# Fitting a minibinder to the phosphohistidine phosphatase SixA

This site on SixA, a phosphohistidine phosphatase from Verrucomicrobiota, poses an awkward chemical problem. Acidic and basic side chains sit close to exposed loop backbone and nonpolar patches, so a binder has to cover the surface without leaving buried polar groups unpaired.

Target sequence: MKLHLVRHAAASDIAPSDAERELTREGREQARIAGAALARLGATPNQILTSPLARARQTAAIIAQQLNFGNEVAVFDELLNDCSTAHLLRALKTFADASEIILVGHMPSLAEHLAVLIGSKNPEALSLGKASIASVELDDLRPGRAELRWFLRQKQLRLLAS

Starting binder, 77 residues: SLEERVELVKKELRKRVSEYYKKNKVKKFDGFQKDQAEKIAKEVAKKYGLDSPEHDDTLHNLVTFAIFYLWRKVKGL

Predicted complex (target, then binder):
Amino acid sequence: MKLHLVRHAAASDIAPSDAERELTREGREQARIAGAALARLGATPNQILTSPLARARQTAAIIAQQLNFGNEVAVFDELLNDCSTAHLLRALKTFADASEIILVGHMPSLAEHLAVLIGSKNPEALSLGKASIASVELDDLRPGRAELRWFLRQKQLRLLAS
Amino acid sequence: SLEERVELVKKELRKRVSEYYKKNKVKKFDGFQKDQAEKIAKEVAKKYGLDSPEHDDTLHNLVTFAIFYLWRKVKGL
Repeated sequence: MKLHLVRHAAASDIAPSDAERELTREGREQARIAGAALARLGATPNQILTSPLARARQTAAIIAQQLNFGNEVAVFDELLNDCSTAHLLRALKTFADASEIILVGHMPSLAEHLAVLIGSKNPEALSLGKASIASVELDDLRPGRAELRWFLRQKQLRLLAS
Repeated sequence: SLEERVELVKKELRKRVSEYYKKNKVKKFDGFQKDQAEKIAKEVAKKYGLDSPEHDDTLHNLVTFAIFYLWRKVKGL
């Protein structure tokens, strides 16, 4: 199984609530670039899962468009910053037969999840920029079972998408 | 040295993020709190000349430090 951990793209500070903060024009372009780069890297996800927050759902939707994803993007509350890695991994077991999953979430929890998956004790060394992507491969949804395939920031994703 | 400047920035970030946490009575870590931690980190990093393109990776790590520091404060760690 391949997992792609995506941090949501740049969002506006102006909204009625944090949950309703939407992507900026720059954020939408970042998400398009991330999706285009995933397409160039040959990504063919079976599932795209997103946090319920507007900026994450919008990032996931743009990536889904770039990949011509034929299913609905699913909302996954376990991708919120308040959810533990243990809860996320337990919830992902319902997708254990999927070959490739995109997860759209937030810092700092995504770096914590990545660190746990690859057996690192230093999640701060694995920090994702806005619309950056970390890709891992694993055969078991347990701590320390994932191999890091690549970790790319927007600068590298732009080069791939161009 | 770059390493000395990084340690000075981290020391100031611990102080400023802790002050922000207390003044604003932060009870939940949301996207607004994350953006405020990032803003504080960029301001302090600029003070020490770490905002140029040649320091992009260092700036990213300092922003990360501030975000994790605030997040851990909210979690009670």

All structures and binding outcomes here are computed, and none is measured.

The binder meets SixA through helix 2, the loop before it, and helix 3. Each trial makes one mutation in the baseline, meaning the best binder so far.

## Helix 2 and the later turns of helix 3

Trial 1 puts lysine in place of Gly31, whose backbone in helix 2 hydrogen-bonds to target Asp18 and Arg21. Predicted binding is reduced. No reliable binding arrangement emerges, perhaps because such a close backbone approach leaves little room for a side chain.

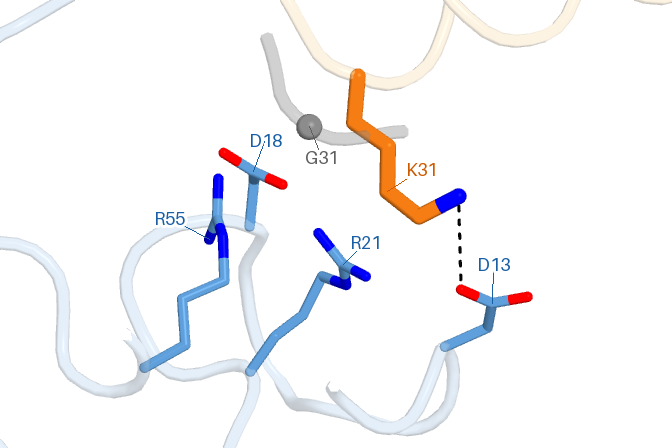
Lysine (new, orange) in place of Gly31 (old, gray), with target Asp13, Asp18, Arg21 and Arg55 in blue. In every panel, a dashed line is a polar contact in that particular model; the text follows the consensus of the predictions, so the two can differ.

Trial 2 tests asparagine in place of Lys75, which grazes target Asp82 from the end of helix 3. Predicted binding is essentially unchanged, so lysine stays. Asparagine only brushes target Asn81 and Asp82, suggesting a peripheral position.

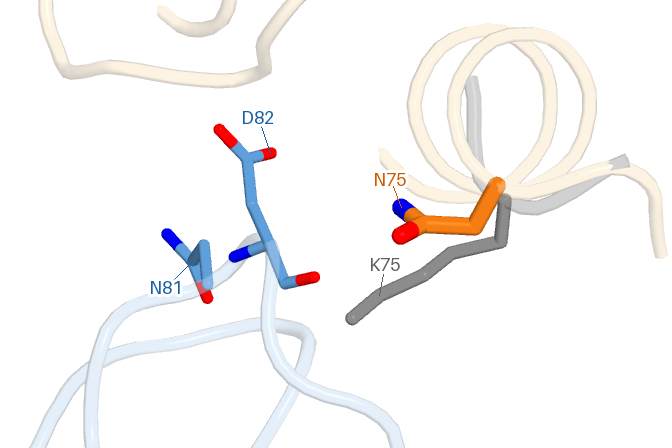
Asparagine in place of Lys75 near target Asn81 and Asp82, with the old binder overlaid on the new pose.

In trial 3, arginine goes in place of Phe68, a helix 3 residue resting on target Met107, Pro108, Pro123 and Glu124. The variant scores below the baseline, and its placement is uncertain. This largely nonpolar patch probably suits a ring better than a charge, despite the nearby glutamate.

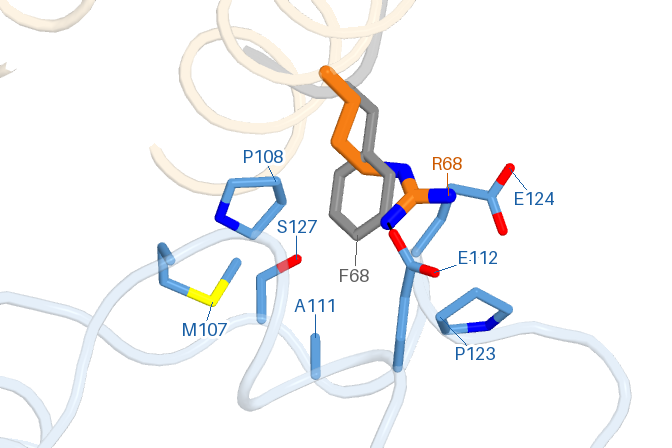
Arginine in place of Phe68, with target Met107, Pro108, Pro123 and Glu124.

Trial 4 puts asparagine in place of Thr64, which lies against target Glu124 and Ser127 and hydrogen-bonds to that serine. Predicted binding is improved, and Asn64 joins the baseline. It touches Ser127 without the hydrogen bond, while binder Arg72 now packs against target Glu124. The benefit may come from letting that neighboring charge pair settle together.

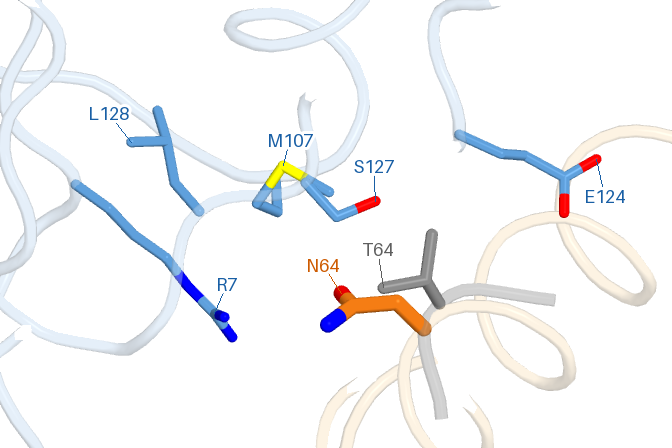
Asparagine in place of Thr64, with target Met107, Glu124 and Ser127.

Trial 5 tries valine in place of Phe32, whose ring extends from helix 2 over target Ser17, Asp18 and Arg21. The result is a large predicted loss, with no dependable model of the complex. Valine is probably too short to cover this surface, and its branched side chain is less suited to a helix.

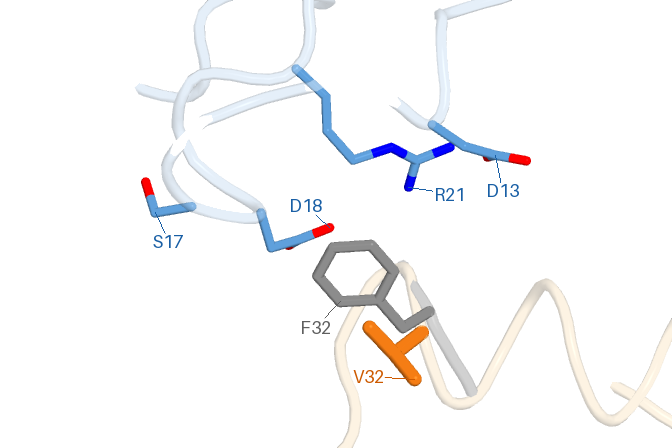
Valine in place of Phe32, with target Asp13, Ser17, Asp18 and Arg21.

## The binder loop and the two contact helices

Trial 6 places histidine in place of Phe29, the loop residue that sits against target Pro108. This scores below the baseline. Histidine only skims target Asn81 and Pro108, and binder Lys34 now lies near the like charge of target Arg55 instead of Arg7. A smaller, more polar ring seems a poorer cover for proline.

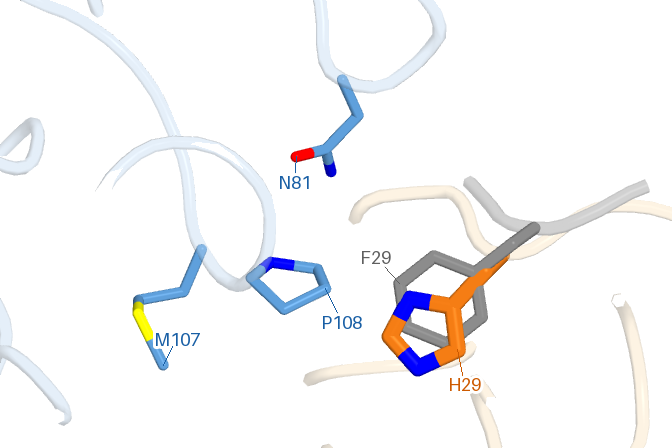
Histidine in place of Phe29, with target Asn81, Met107 and Pro108.

Trial 7 uses tryptophan in place of Phe32, the ring on target Ser17, Asp18 and Arg21. There is a predicted gain, and Trp32 is carried forward with Asn64. The indole keeps those contacts and also reaches target Asp13, so its broader face plausibly covers this polar surface more fully.

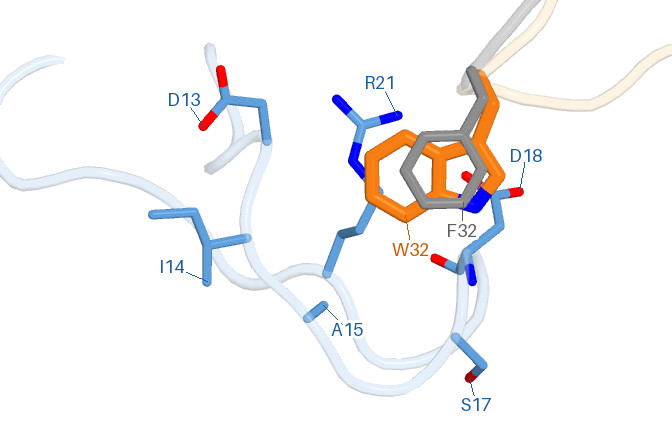
Tryptophan in place of Phe32, with target Asp13, Ser17, Asp18 and Arg21.

Trial 8 puts aspartate in place of Phe65, a helix 3 residue in glancing contact with target Glu124. Predicted binding is about unchanged, and the mutation is not kept. Aspartate finds no lasting partner on SixA. Tolerance of so different a side chain suggests that this position lies outside the working interface.

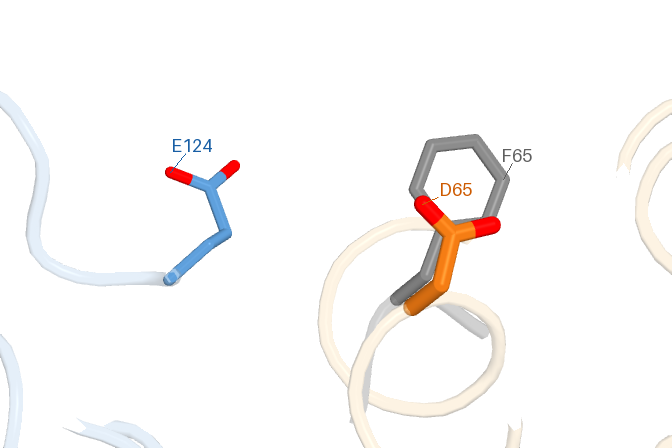
Aspartate in place of Phe65, with target Glu124.

In trial 9, aspartate stands in place of Phe29, the loop's contact with target Pro108. Predicted binding is sharply reduced. Aspartate has no consistent contact with the target, and binder Ile67 also loses its packing on Pro108. Together with the histidine result, this suggests that the phenyl ring supports a nonpolar cluster around the proline.

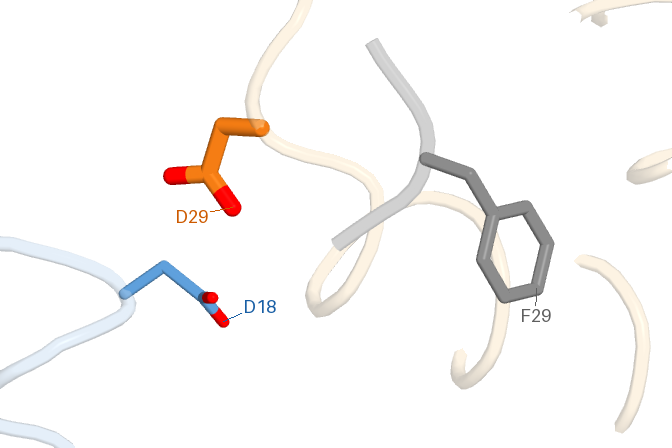
Aspartate in place of Phe29, with target Asp18 and the old binder superimposed on the new pose.

Trial 10 tests leucine in place of Asp56, which only just reaches target Arg153 from early in helix 3. The variant scores far below the baseline and cannot be placed with confidence. So faint a contact does not explain the size of the loss, though longer-range attraction to the arginine may contribute.

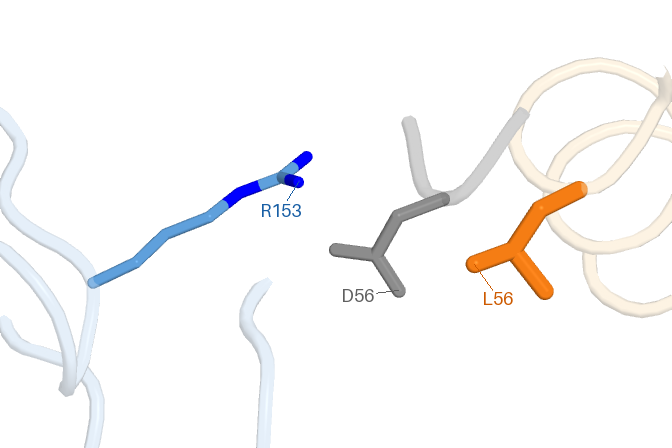
Leucine in place of Asp56, with target Arg153.

Trial 11 puts glutamate in place of Trp32, which covers target Asp13, Ser17, Asp18 and Arg21. A large predicted loss follows, and the binding geometry is uncertain. Glutamate could in principle pair with the arginine, but it removes the broad ring and probably brings negative charge too near the aspartates.

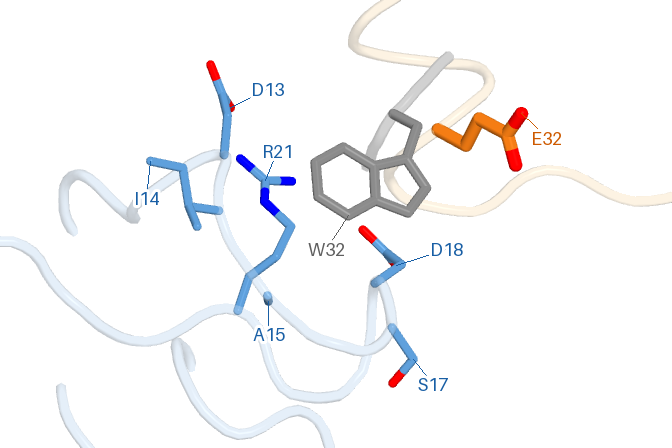
Glutamate in place of Trp32, with target Asp13, Ser17, Asp18 and Arg21.

Trial 12 tries methionine in place of Trp71, which lies across target Pro108, Ser109 and Glu112 from helix 3. Predicted binding is greatly reduced, with no trustworthy pose. Hydrophobicity alone appears insufficient here, since a thin, flexible chain cannot reproduce the flat face of an indole.

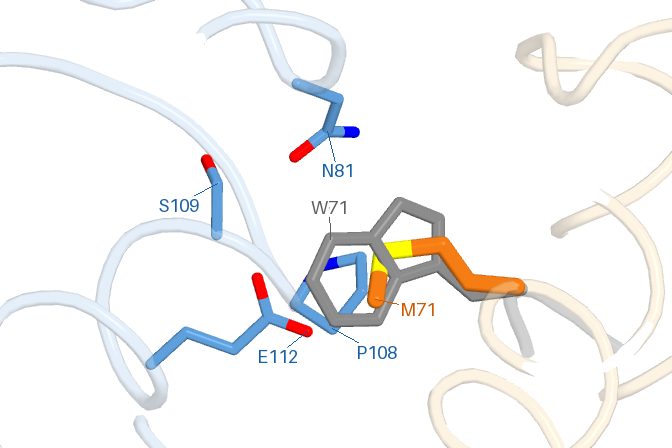
Methionine in place of Trp71, with target Asn81, Pro108, Ser109 and Glu112.

## The start of helix 2 and the middle of helix 3

Trial 13 introduces arginine in place of Gly31, the backbone partner of target Asp18 and Arg21. It scores far below the baseline. The binder shifts, and the new arginine forms a salt bridge with target Asp13 while pressing against the like-charged Arg21. The backbone hydrogen bonds disappear, and binder Trp32 loses target Asp13 and Ser17. New contacts along helix 3 apparently cannot make up for that disruption.

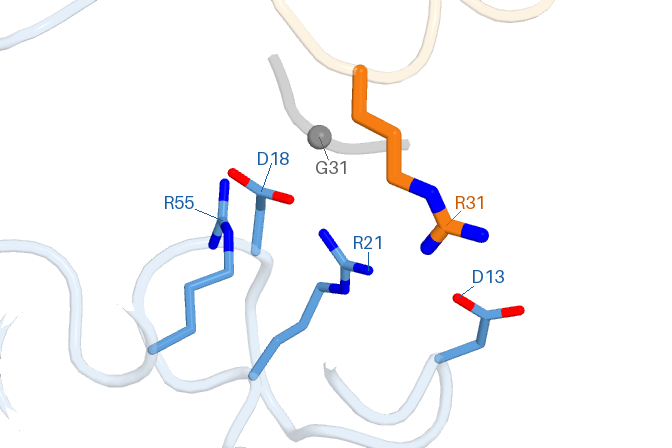
Arginine in place of Gly31, with target Asp13, Asp18, Arg21 and Arg55.

Trial 14 puts phenylalanine in place of Asn64, which rests on target Ser127. The predicted loss is large. The ring touches target Met107, Ser127, Leu128 and Gly129, but binder Trp32 loses target Ser17. Bulk here may disturb the seating of the other helix, a reminder that more local contact need not mean a better overall fit.

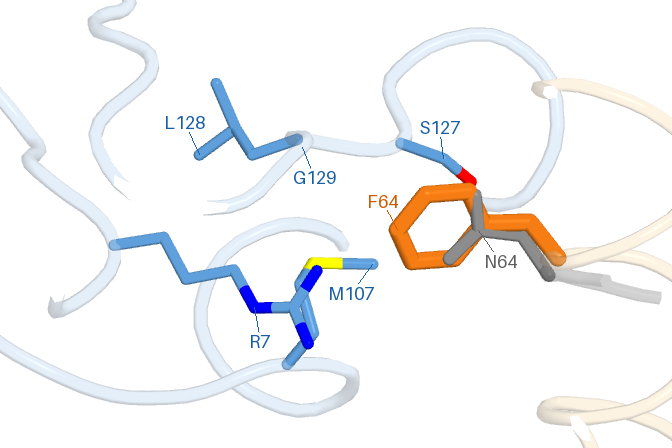
Phenylalanine in place of Asn64, with target Met107, Ser127, Leu128 and Gly129.

Trial 15 tests lysine in place of Phe68, which in this baseline contacts target Met107, Pro108, Ala111, Pro123 and Glu124. Predicted binding is strongly reduced, and the complex is poorly defined. As with arginine, the likely cost is exchanging aromatic packing for a charge that is hard to bury.

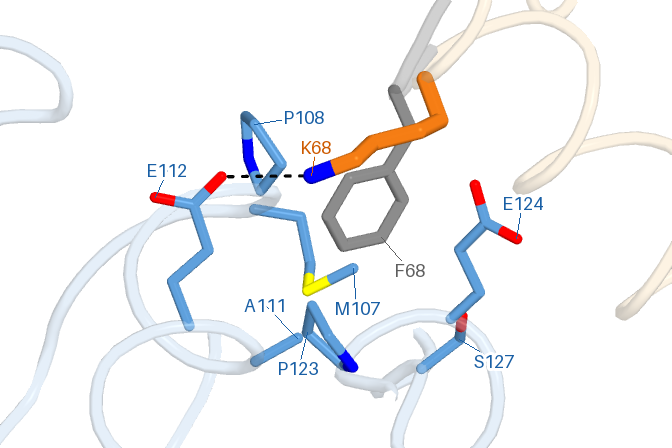
Lysine in place of Phe68, with target Met107, Pro108, Ala111, Pro123 and Glu124.

In trial 16, aspartate goes in place of Gly31, where the backbone hydrogen-bonds to target Asp18 and Arg21. This brings a large predicted loss and no convincing pose. Side chains of either charge have now lost ground here, which points toward limited space more than the sign of the charge.

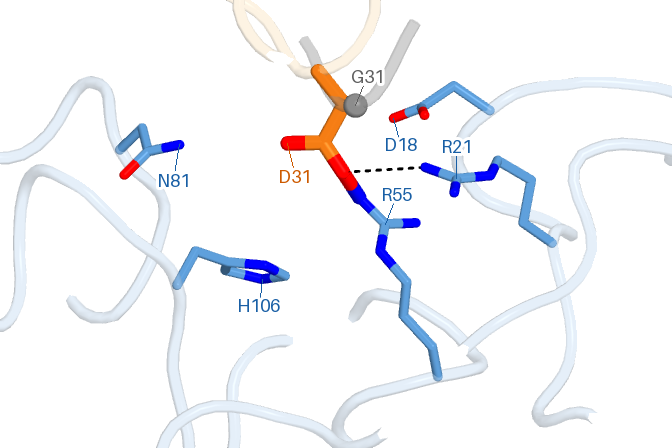
Aspartate in place of Gly31, with target Asp18, Arg21, Arg55 and His106.

## The early turns of helix 3, opposite target Arg153

Trial 17 tries tyrosine in place of Asp56, which lightly touches target Arg153. The variant scores below the baseline. Tyrosine makes no persistent target contact. Both it and leucine remove a negative charge, so an electrostatic role for aspartate is plausible, although the contacts do not establish one.

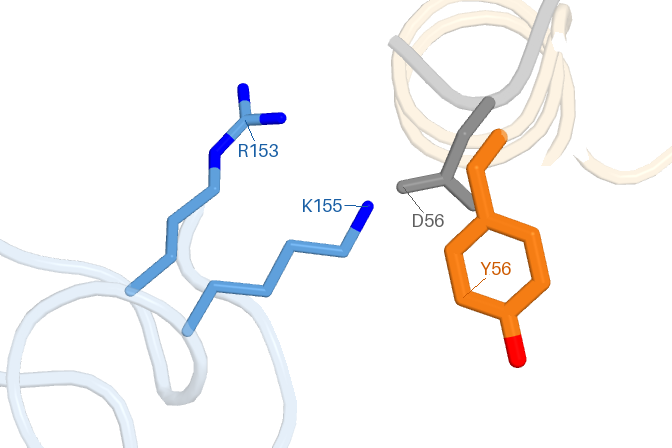
Tyrosine in place of Asp56, with target Arg153 and Lys155.

Trial 18 puts tyrosine in place of His60, which hydrogen-bonds to the backbone of target Ser127 and both packs against and hydrogen-bonds to target Arg153. Predicted binding is greatly reduced. Tyrosine hydrogen-bonds to the backbone of target Ser127 and Gly129, and lies against Gly129 and Arg153. These reasonable-looking contacts do not explain the loss, though accommodating the hydroxyl may strain the fit.

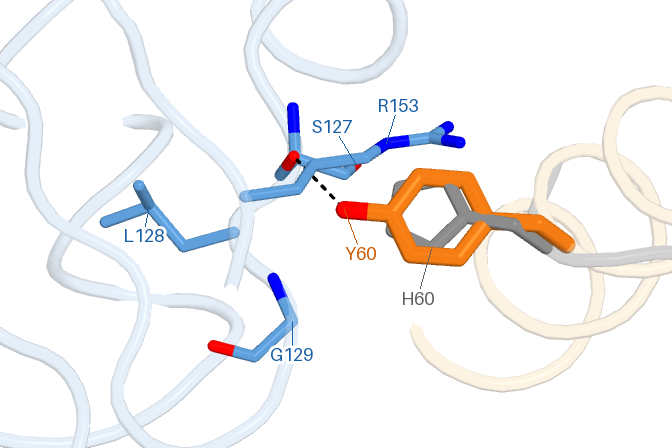
Tyrosine in place of His60, with target Ser127, Leu128, Gly129 and Arg153.

Trial 19 puts phenylalanine in place of His60, the hydrogen-bond partner of target Ser127 and Arg153. Predicted binding is improved, and Phe60 is kept. The ring lies along target Ser127, Leu128, Gly129 and Arg153. Elsewhere, binder Phe29 gains packing on target Asn81 and binder Trp71 hydrogen-bonds to that residue's backbone, while binder Glu38 loses its salt bridge to target Lys130. Since tyrosine differs only by a hydroxyl, the likely explanation is that a plain ring fits this loop more comfortably.

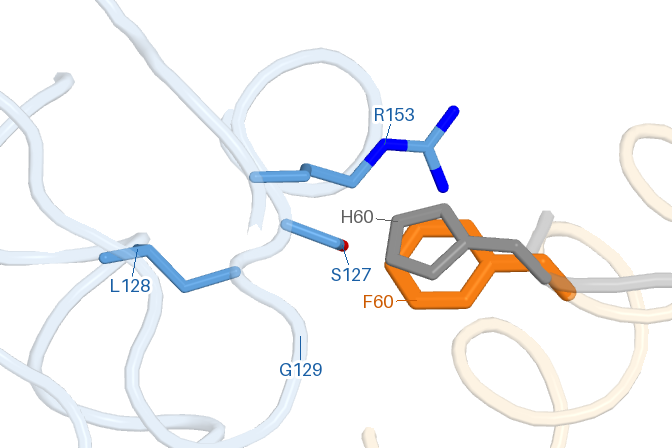
Phenylalanine in place of His60, with target Ser127, Leu128, Gly129 and Arg153.

## The whole interface

The best design carries asparagine in place of Thr64, tryptophan in place of Phe32 and phenylalanine in place of His60. It scores far above the starting binder in predicted binding, and its interface is modelled with confidence.

Final sequence: SLEERVELVKKELRKRVSEYYKKNKVKKFDGWQKDQAEKIAKEVAKKYGLDSPEHDDTLFNLVNFAIFYLWRKVKGL

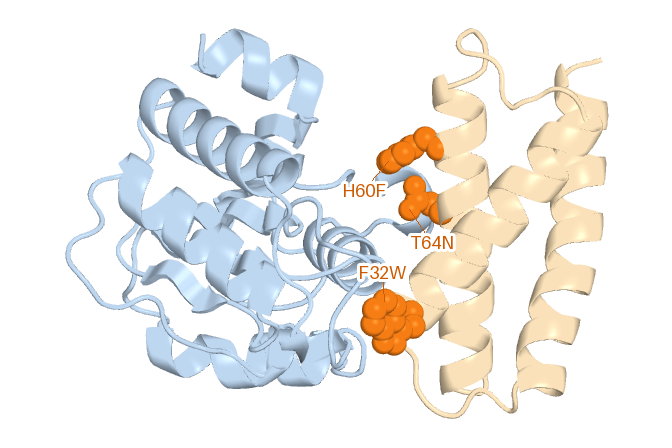
The final complex, with SixA in pale blue, the binder in pale orange and the side chains that differ from the start as orange spheres.

Against target Asp18 and Arg21, the predictions favor a close backbone approach from binder Gly31, with a broad aromatic beside it at position 32. Around target Pro108, they favor the rings of binder Phe29, Phe68 and Trp71. Along the target loop from Ser127 to Gly129, they favor phenylalanine at binder position 60 and a modest polar residue, asparagine, at 64.

Binder Asp56 is also preferred, for uncertain reasons, whereas positions 65 and 75 each tolerate the one substitution tried. Salt bridges from binder Asp35, Asp57 and Arg72 to target Arg21, Arg153 and Glu124, respectively, remain in the final model, though no trial tests them directly.

The predictions disfavor charged side chains at binder positions 29, 31, 32 and 68, smaller replacements for the rings at 29, 32 and 71, a bulky ring at 64, and tyrosine at 60. Even on this charged surface, they tend to reward a well-fitted aromatic face over an added salt bridge or hydrogen bond.